Designing a nanobody against a penicillinase repressor

The surface this nanobody covers, on a penicillinase repressor from Lachnospiraceae, spans helices, neighboring strands and loops. It mixes hydrophobic and aromatic side chains with serines and positively charged arginines. All structures and changes in binding described here are computed, not measured.

Target sequence: MKELHELTKSELEIMKILWQADHDLLLSEILPLIEQKFNKSWKRQTVSTFLSHLIEKGVATSYRKGRYFYYRAIVTEDSYKLNEINNTVNFWCNGSVKNLISALCDQEKLSISQTEKIERILDELDN

Starting nanobody: QVQLQESGGGLVQAGGSLRLSCAASGTILKYYDMGWYRQAPGKQREWVAGIGLGGPTSYADFVKGRFTISRDNAKNTVFLQMNSLKPEDTAVYYCNRDGDDDDEDPEPWGKGTQVTVSS

Folding the sequences together gives this model.
Amino acid sequence: MKELHELTKSELEIMKILWQADHDLLLSEILPLIEQKFNKSWKRQTVSTFLSHLIEKGVATSYRKGRYFYYRAIVTEDSYKLNEINNTVNFWCNGSVKNLISALCDQEKLSISQTEKIERILDELDN
Amino acid sequence: QVQLQESGGGLVQAGGSLRLSCAASGTILKYYDMGWYRQAPGKQREWVAGIGLGGPTSYADFVKGRFTISRDNAKNTVFLQMNSLKPEDTAVYYCNRDGDDDDEDPEPWGKGTQVTVSS
Repeated sequence: MKELHELTKSELEIMKILWQADHDLLLSEILPLIEQKFNKSWKRQTVSTFLSHLIEKGVATSYRKGRYFYYRAIVTEDSYKLNEINNTVNFWCNGSVKNLISALCDQEKLSISQTEKIERILDELDN
Repeated sequence: QVQLQESGGGLVQAGGSLRLSCAASGTILKYYDMGWYRQAPGKQREWVAGIGLGGPTSYADFVKGRFTISRDNAKNTVFLQMNSLKPEDTAVYYCNRDGDDDDEDPEPWGKGTQVTVSS
């Protein structure tokens, strides 16, 4: 099974545009959406370079319809998020969701009773 | 300024092959979707094949697997390999930047390269 390629922040910003669109996009449509959503004034060749990389990484594709090429994501945002969460859990938490949740709870300043309730829930899930 | 120079055309017998080249100056072709077009005498220019960013290709229905578009970004060049040529493929062939372009610069056409397929 081939792993998803790691995306840079800029590549993810383009993927966010593709995922949030209600139609497949022209390159000319992506440019203003990047400026609107991320306040970046990228030139065409910058976006073209990132799109080329995304297509090579297998997370986006293009096709011609009529006179124009259109771009779309070919992995869903949810599947990408799940992959990133799993990688984080595996790398930082030794594959343990309980360890991830415990680390987050330590940062949230939970009460003793809230912590005990969360631990009971986590113990039930492990079983 | 953008200049496109097509080459590789010629006279060939039906069933033969030609490889067309499109070299560019004043633009960097890897940043654009690129296409090949053709125009026979008395007819409108028609799209033949396209190659998108990252390599996806597309072809007009009349190609039917006979042509292959490719590019060499290091040479700033696009190619059209034409196999199993038919007399109806006789035309002047042009390359150009394809797709929707927000740039204000017009898309100039080159002089083209003549392909003539004898029966």

Residues are numbered sequentially along each chain, not by an antibody scheme. In the starting model, the binder's CDR1 loop rests Tyr31 on target Gln45 and Ser48, Tyr32 on target Arg44, and Asp33 on target Phe69. CDR2 supplies hydrophobic contacts through Leu53 and Pro56. In CDR3, Asp98 and Asp101 form salt bridges with target Arg64 and Arg44, respectively. Each candidate is made from, and compared with, the working design, meaning the best one so far.

1. What does I51W/G52I/G54Y/D100G do to the starting design? Result: The candidate comes out behind in the prediction. Binder Ile51 and Gly52 originally just graze target Phe69, Gly54 grazes target Ser52 and Ile55, and Asp100 lies against target Leu26 and Tyr68. The candidate has no reliable placement on the target. The bulky additions may crowd CDR2, but their effect cannot be separated from the loss of Asp100.

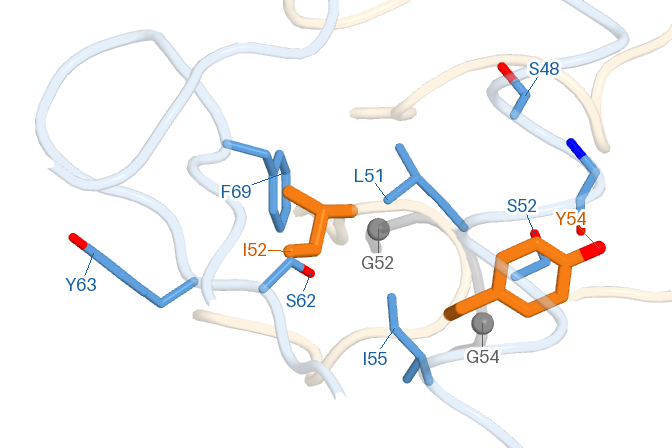
G54Y and G52I, overlaid on the working design's pose near target Ser52, Ile55 and Phe69, with old side chains gray, new ones orange and target residues blue. In every panel, a dashed line is a polar contact in that particular model; a bond that most other predictions lack is treated as absent in the text.

2. How does Y31D/Y32F/G54V/D100G fare? Result: The combination is computed to be unfavorable. Binder Tyr31 normally packs against the target helix and makes a backbone hydrogen bond to its Ser48. Aspartate removes that aromatic surface, while phenylalanine at binder position 32 keeps a ring but drops the hydroxyl. Lost packing is a plausible cost, though the bound arrangement is uncertain and no mutation is isolated.

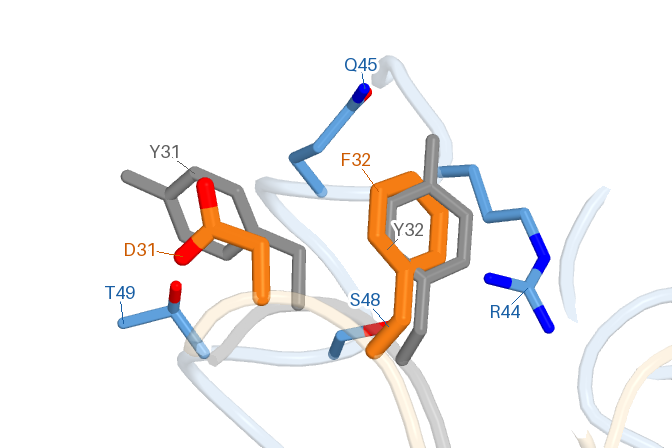
Y31D and Y32F beside target Arg44, Gln45, Ser48 and Thr49.

3. What follows from D33P/G54L? Result: The modelled interface deteriorates. Binder Asp33 touches target Phe69 and hydrogen-bonds to target Tyr71, a bond that proline's side chain cannot make. Leucine adds bulk where binder Gly54 skims the helix. Without a dependable model of the new complex, either mutation could be responsible.

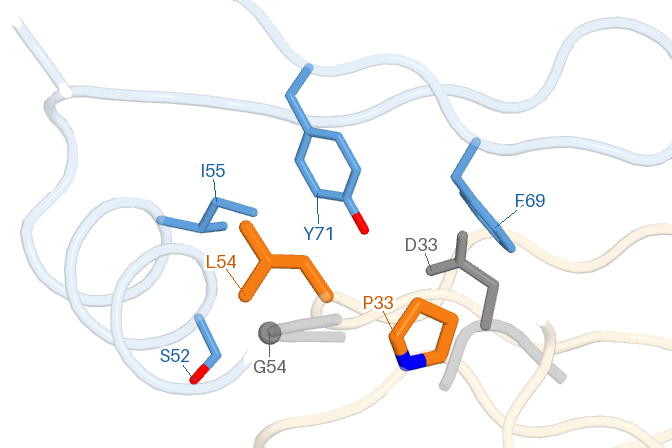
D33P and G54L with target Ser52, Ile55, Phe69 and Tyr71.

4. What about L53R alone? Result: This mutation is computed to be unfavorable. Binder Leu53 nestles against target Ser48, Leu51 and Tyr71, and with arginine there is no convincing fit. A likely reason is that this largely nonpolar patch suits a compact hydrocarbon side chain and offers little compensation for burying a charge.

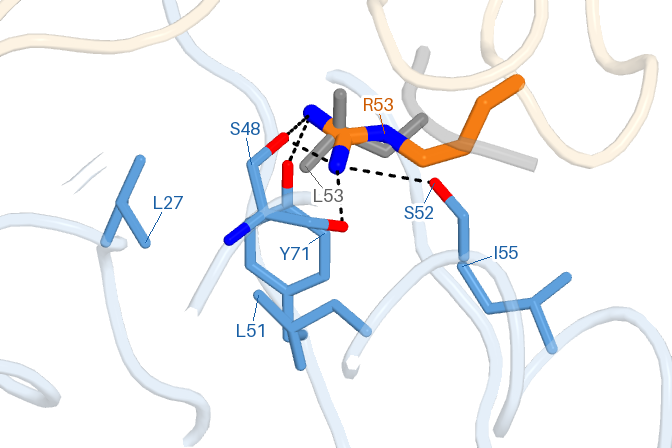
L53R among target Ser48, Leu51, Ile55 and Tyr71.

5. Where does G52P/L53R land? Result: It comes out behind in the prediction, with its position on the target unresolved. Binder Leu53 is again replaced, and proline restricts the backbone where Gly52 approaches target Phe69. Since L53R is already unfavorable alone, this shows only that proline does not rescue it.

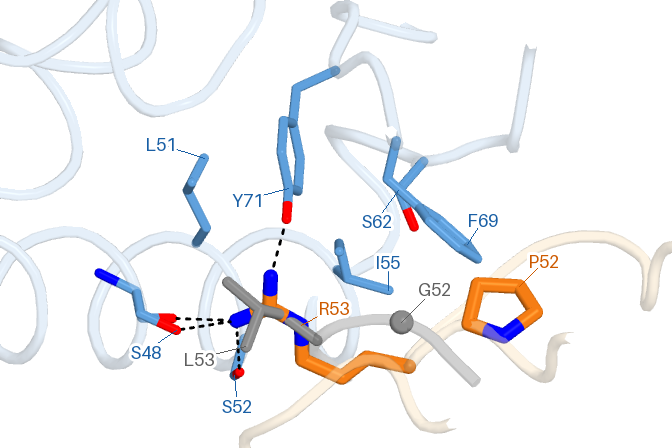
L53R and G52P near target Ser48, Leu51, Phe69 and Tyr71.

6. How does the interface respond to Y31R/D100W? Result: The modelled interface deteriorates, so the starting sequence remains the working design. These mutations alter separate contacts: binder Tyr31 on target Gln45 and Ser48, and binder Asp100 on target Leu26 and Tyr68. No trustworthy replacement contacts emerge. Adding a positive charge and removing a negative one may be a poor match for a surface carrying several arginines.

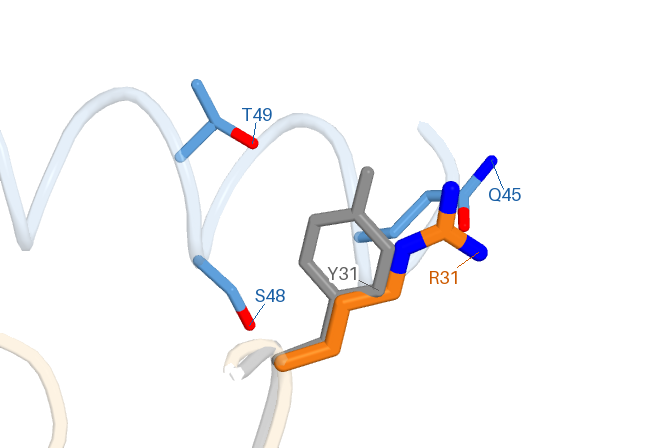
Y31R, superimposed on the working design's pose, with target Gln45, Ser48 and Thr49.

7. What is the effect of D100E/D102W? Result: The modelled interface improves greatly, and this becomes the working design. Binder Glu100 keeps the packing on target Leu26 and Tyr68, and adds hydrogen bonds to the backbone of target Leu27 and Ser28 and to the Ser28 side chain. Its extra methylene probably brings the carboxylate within reach. Binder position 102 stays peripheral, brushing target Ser28 as aspartate and Arg67 as tryptophan. Elsewhere, binder Asp103 gains a hydrogen bond to target Tyr68 and the binder's Tyr31 backbone gains one to target Arg44, while binder Asp33 loses its bond to target Tyr71.

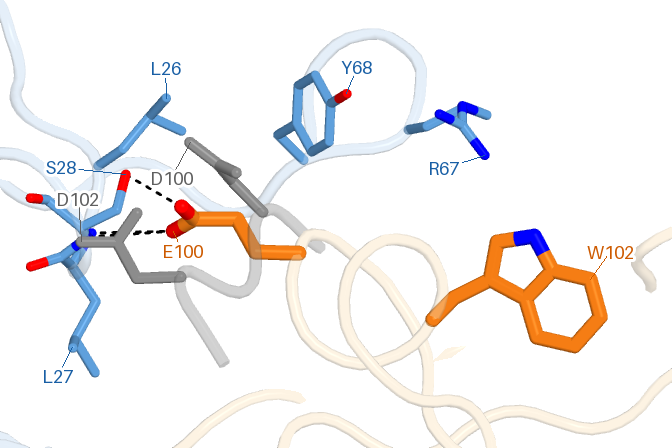
D100E and D102W with target Leu26, Leu27, Ser28, Arg67 and Tyr68.

8. What happens with E100D, leaving binder Trp102 in place? Result: The candidate comes out far behind in the prediction. Where binder Glu100 bonds to target Leu27 and Ser28, the shorter aspartate yields no well-defined complex. The charge is unchanged, so reach appears to matter. This also isolates D102W, which cannot deliver the preceding gain by itself.

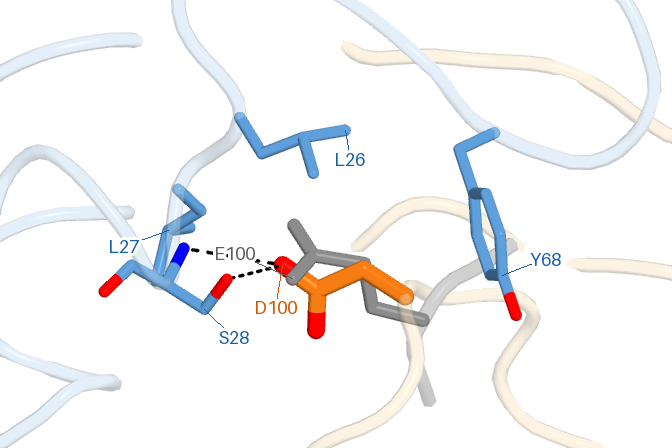
E100D beside target Leu26, Leu27, Ser28 and Tyr68.

9. How does G52P fare by itself? Result: It is computed to be strongly unfavorable. Binder Pro52 packs against target Phe69, which glycine only grazes, but binder Tyr32 loses its contact with target Arg44. That exchange hardly explains so large a setback; proline may impose a backbone shape that suits CDR2 poorly.

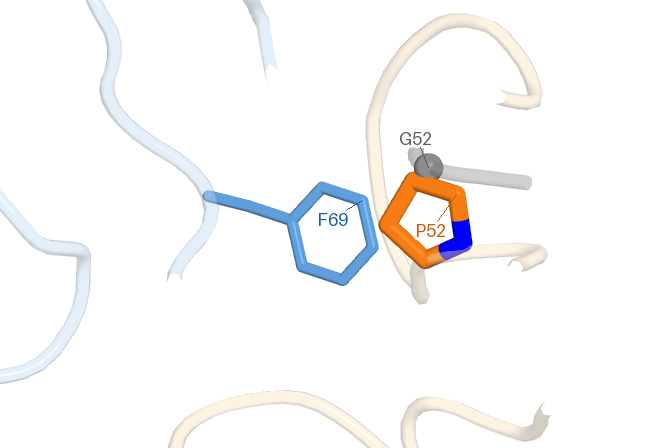
G52P next to target Phe69.

10. What does Y32H/G52P/G54D/G99N bring? Result: The modelled interface deteriorates sharply, and the binder cannot be placed with confidence. In the working design, Tyr32 lies on target Arg44 and hydrogen-bonds to target Gln45, while Gly99 pairs its backbone with that of target Arg67. These contacts are put at risk, as is the close approach of binder Gly54 to the helix, but G52P alone could account for the decline.

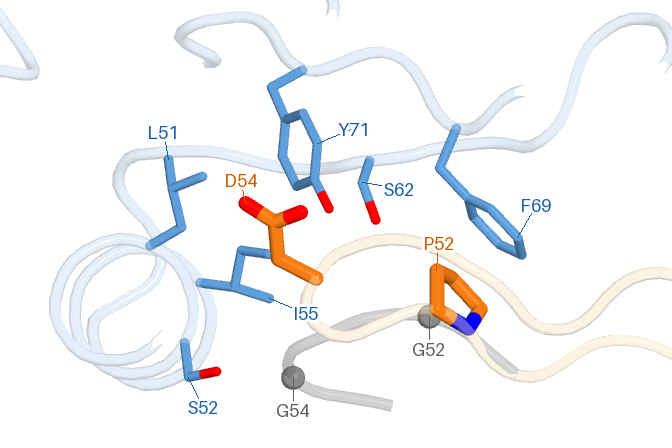
G54D and G52P, overlaid on the working design's pose near target Ser52, Ile55, Ser62 and Phe69.

11. And what of G52S? Result: The candidate comes out ahead in the prediction and is carried forward. The binder's new Ser52 packs against target Phe69 and hydrogen-bonds to target Ser62, suggesting room for a small polar group that lacks proline's rigidity. Binder Asp33 regains its bond to target Tyr71, and binder Leu53 and the Gly54 backbone engage the target's own Ser52. The gain comes despite lost contacts between binder Pro56 and target Ser62, binder Gly99 and target Arg67, and binder Asp101 and target Arg44.

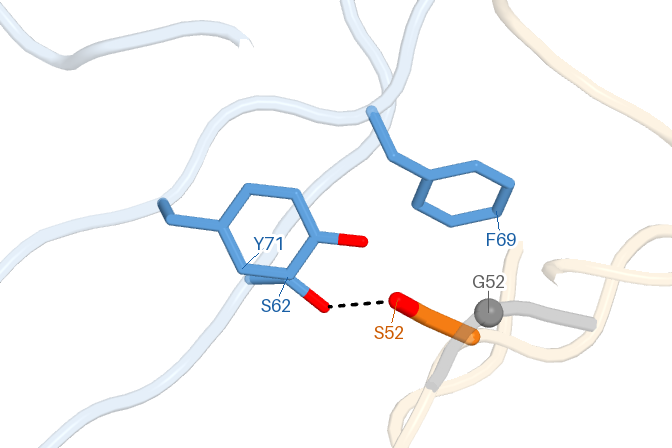
G52S with target Ser62, Phe69 and Tyr71.

12. How does G54N/D98H compare? Result: The pair is computed to be highly unfavorable, with no credible bound arrangement. Binder Asp98 forms a salt bridge with target Arg64 and touches target Phe69; a mostly neutral histidine would not preserve that charge pairing. Asparagine may also disturb the backbone bond from binder Gly54 to target Ser52. Either change could contribute.

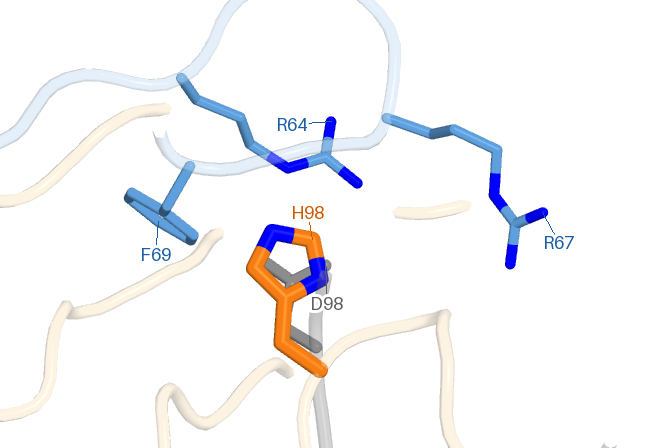
D98H, set onto the working design's pose, with target Arg64, Arg67 and Phe69.

13. What comes of D33P/S52G/P56E/S58T? Result: The set is computed to be favorable and becomes the working design, with the nanobody shifting on the target. Binder Pro56 rests on target Ile55, whereas its glutamate replacement lies along target Ser62, Tyr63 and Phe69 and hydrogen-bonds to Ser62. This perhaps replaces the bond given up when binder Ser52 returns to glycine. Binder Thr58 adds a hydrogen bond to the existing contact with target Arg64, and binder Pro33 keeps target Phe69 but not the bond to Tyr71.

In the shifted position, binder Lys30 gains a salt bridge with target Glu56 and a backbone bond to target Ser52, which loses its bond to binder Gly54. Binder Tyr31 trades target Gln45 for Thr49, and binder Leu53 leaves target Ser48. No single mutation can take the credit. D33P also appears in candidate 3, so that setback does not rule out proline here.

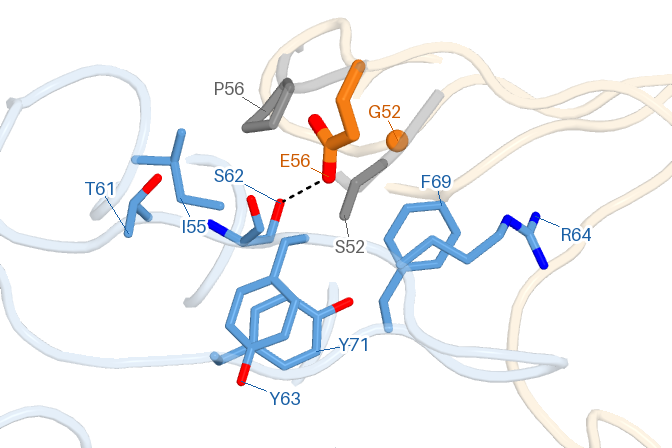
P56E and S52G near target Ile55, Ser62, Tyr63, Arg64 and Phe69.

14. Where does Y31P/G54F stand? Result: It comes out far behind in the prediction. Binder Tyr31 now lies against target Thr49 and His53, with its backbone bonded to target Ser48. Proline removes the aromatic ring and constrains that backbone, while phenylalanine may be too large where binder Gly54 skims target Ile55 and Ser62. The new complex is too uncertain to distinguish these explanations.

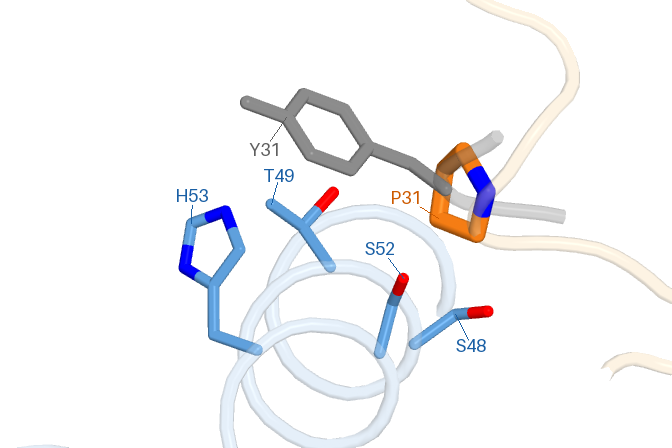
Y31P beside target Ser48, Thr49, Ser52 and His53.

15. What is the outcome of G50W/G99M/E100L/E104Q? Result: The modelled interface deteriorates severely, leaving no reliable contacts to inspect. In the working design, Glu100 and Glu104 both form salt bridges with target Arg44, which leucine and glutamine cannot do. Bulk is also added at binder Gly50, near target Arg64, and at binder Gly99, whose backbone bonds to that of target Phe69. Lost charge pairing and crowding are both plausible causes.

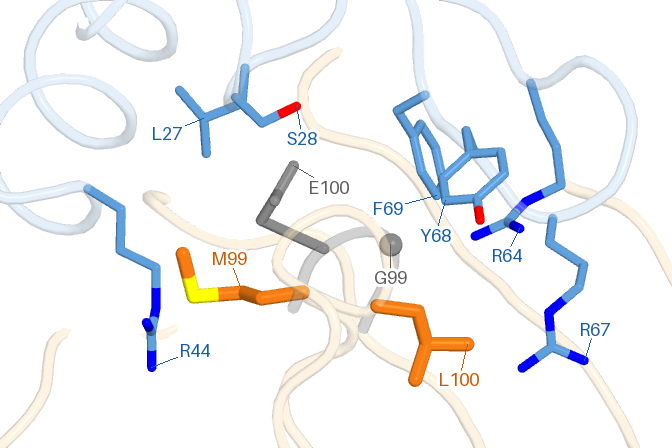
E100L and G99M with target Arg44, Arg67, Tyr68 and Phe69.

16. What does P33K do? Result: The mutation is computed to be very unfavorable. Binder Pro33 sits against the ring of target Phe69, and the lysine version finds no clear placement. Aspartate and proline both serve here in working designs, so the trouble is probably lysine's length or its positive charge near target Arg64 and Arg67.

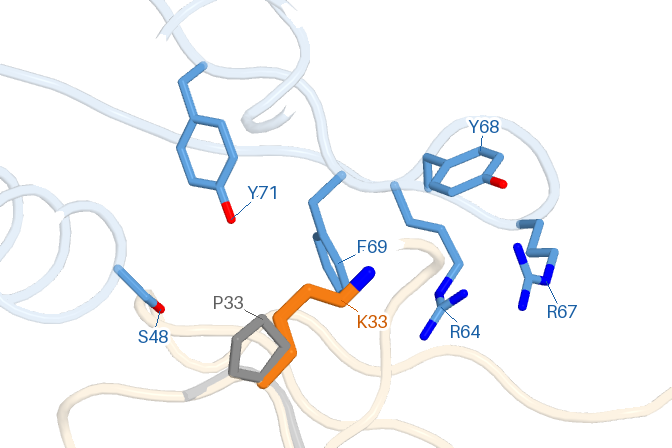
P33K, overlaid on the working design's pose, with target Arg64, Arg67, Phe69 and Tyr71.

The best design overall is candidate 13, which carries D33P/P56E/S58T/D100E/D102W relative to the start. It comes out far ahead of the starting nanobody in the prediction, and its interface is modelled with confidence.

Final nanobody: QVQLQESGGGLVQAGGSLRLSCAASGTILKYYPMGWYRQAPGKQREWVAGIGLGGETTYADFVKGRFTISRDNAKNTVFLQMNSLKPEDTAVYYCNRDGEDWDEDPEPWGKGTQVTVSS

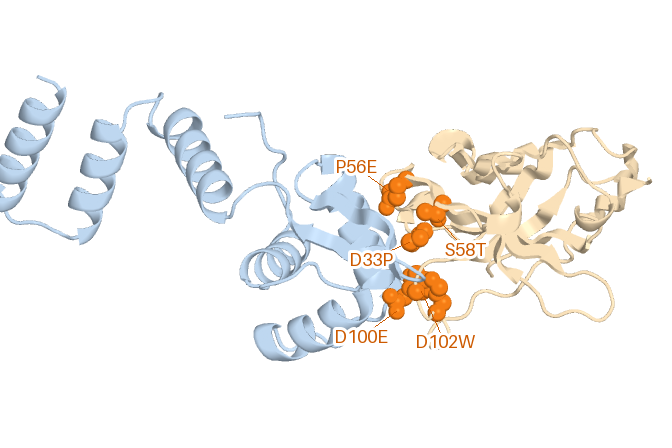
The whole final complex, with the target pale blue, the binder pale orange and side chains that differ from the start as orange spheres.

The predictions favor a binder that meets this target's arginines with acidic CDR3 side chains: Asp98 for target Arg64, Asp101 for target Arg67, and Glu100 and Glu104 for target Arg44, against which binder Trp102 also packs. Glutamate over aspartate at position 100 is a clear preference, although it is tested before the shift changes that residue's partners.

On the target's helical face, the favored binder offers aromatic Tyr31 and Tyr32, a hydrophobic Leu53 against target Leu51, Ile55 and Tyr71, and Lys30 opposite target Glu56. Along the strands, it places compact Pro33 on target Phe69, Glu56 in a hydrogen bond with target Ser62, and Thr58 and framework Trp47 against target Arg64. Binder position 52 does best with glycine or serine.

The predictions argue directly against arginine at binder position 53, lysine at 33 and proline at 52. More tentatively, because the evidence comes only from combined mutations, they favor keeping binder Tyr31 and Gly54 and avoiding the loss of the CDR3 charges that pair with the target's arginines.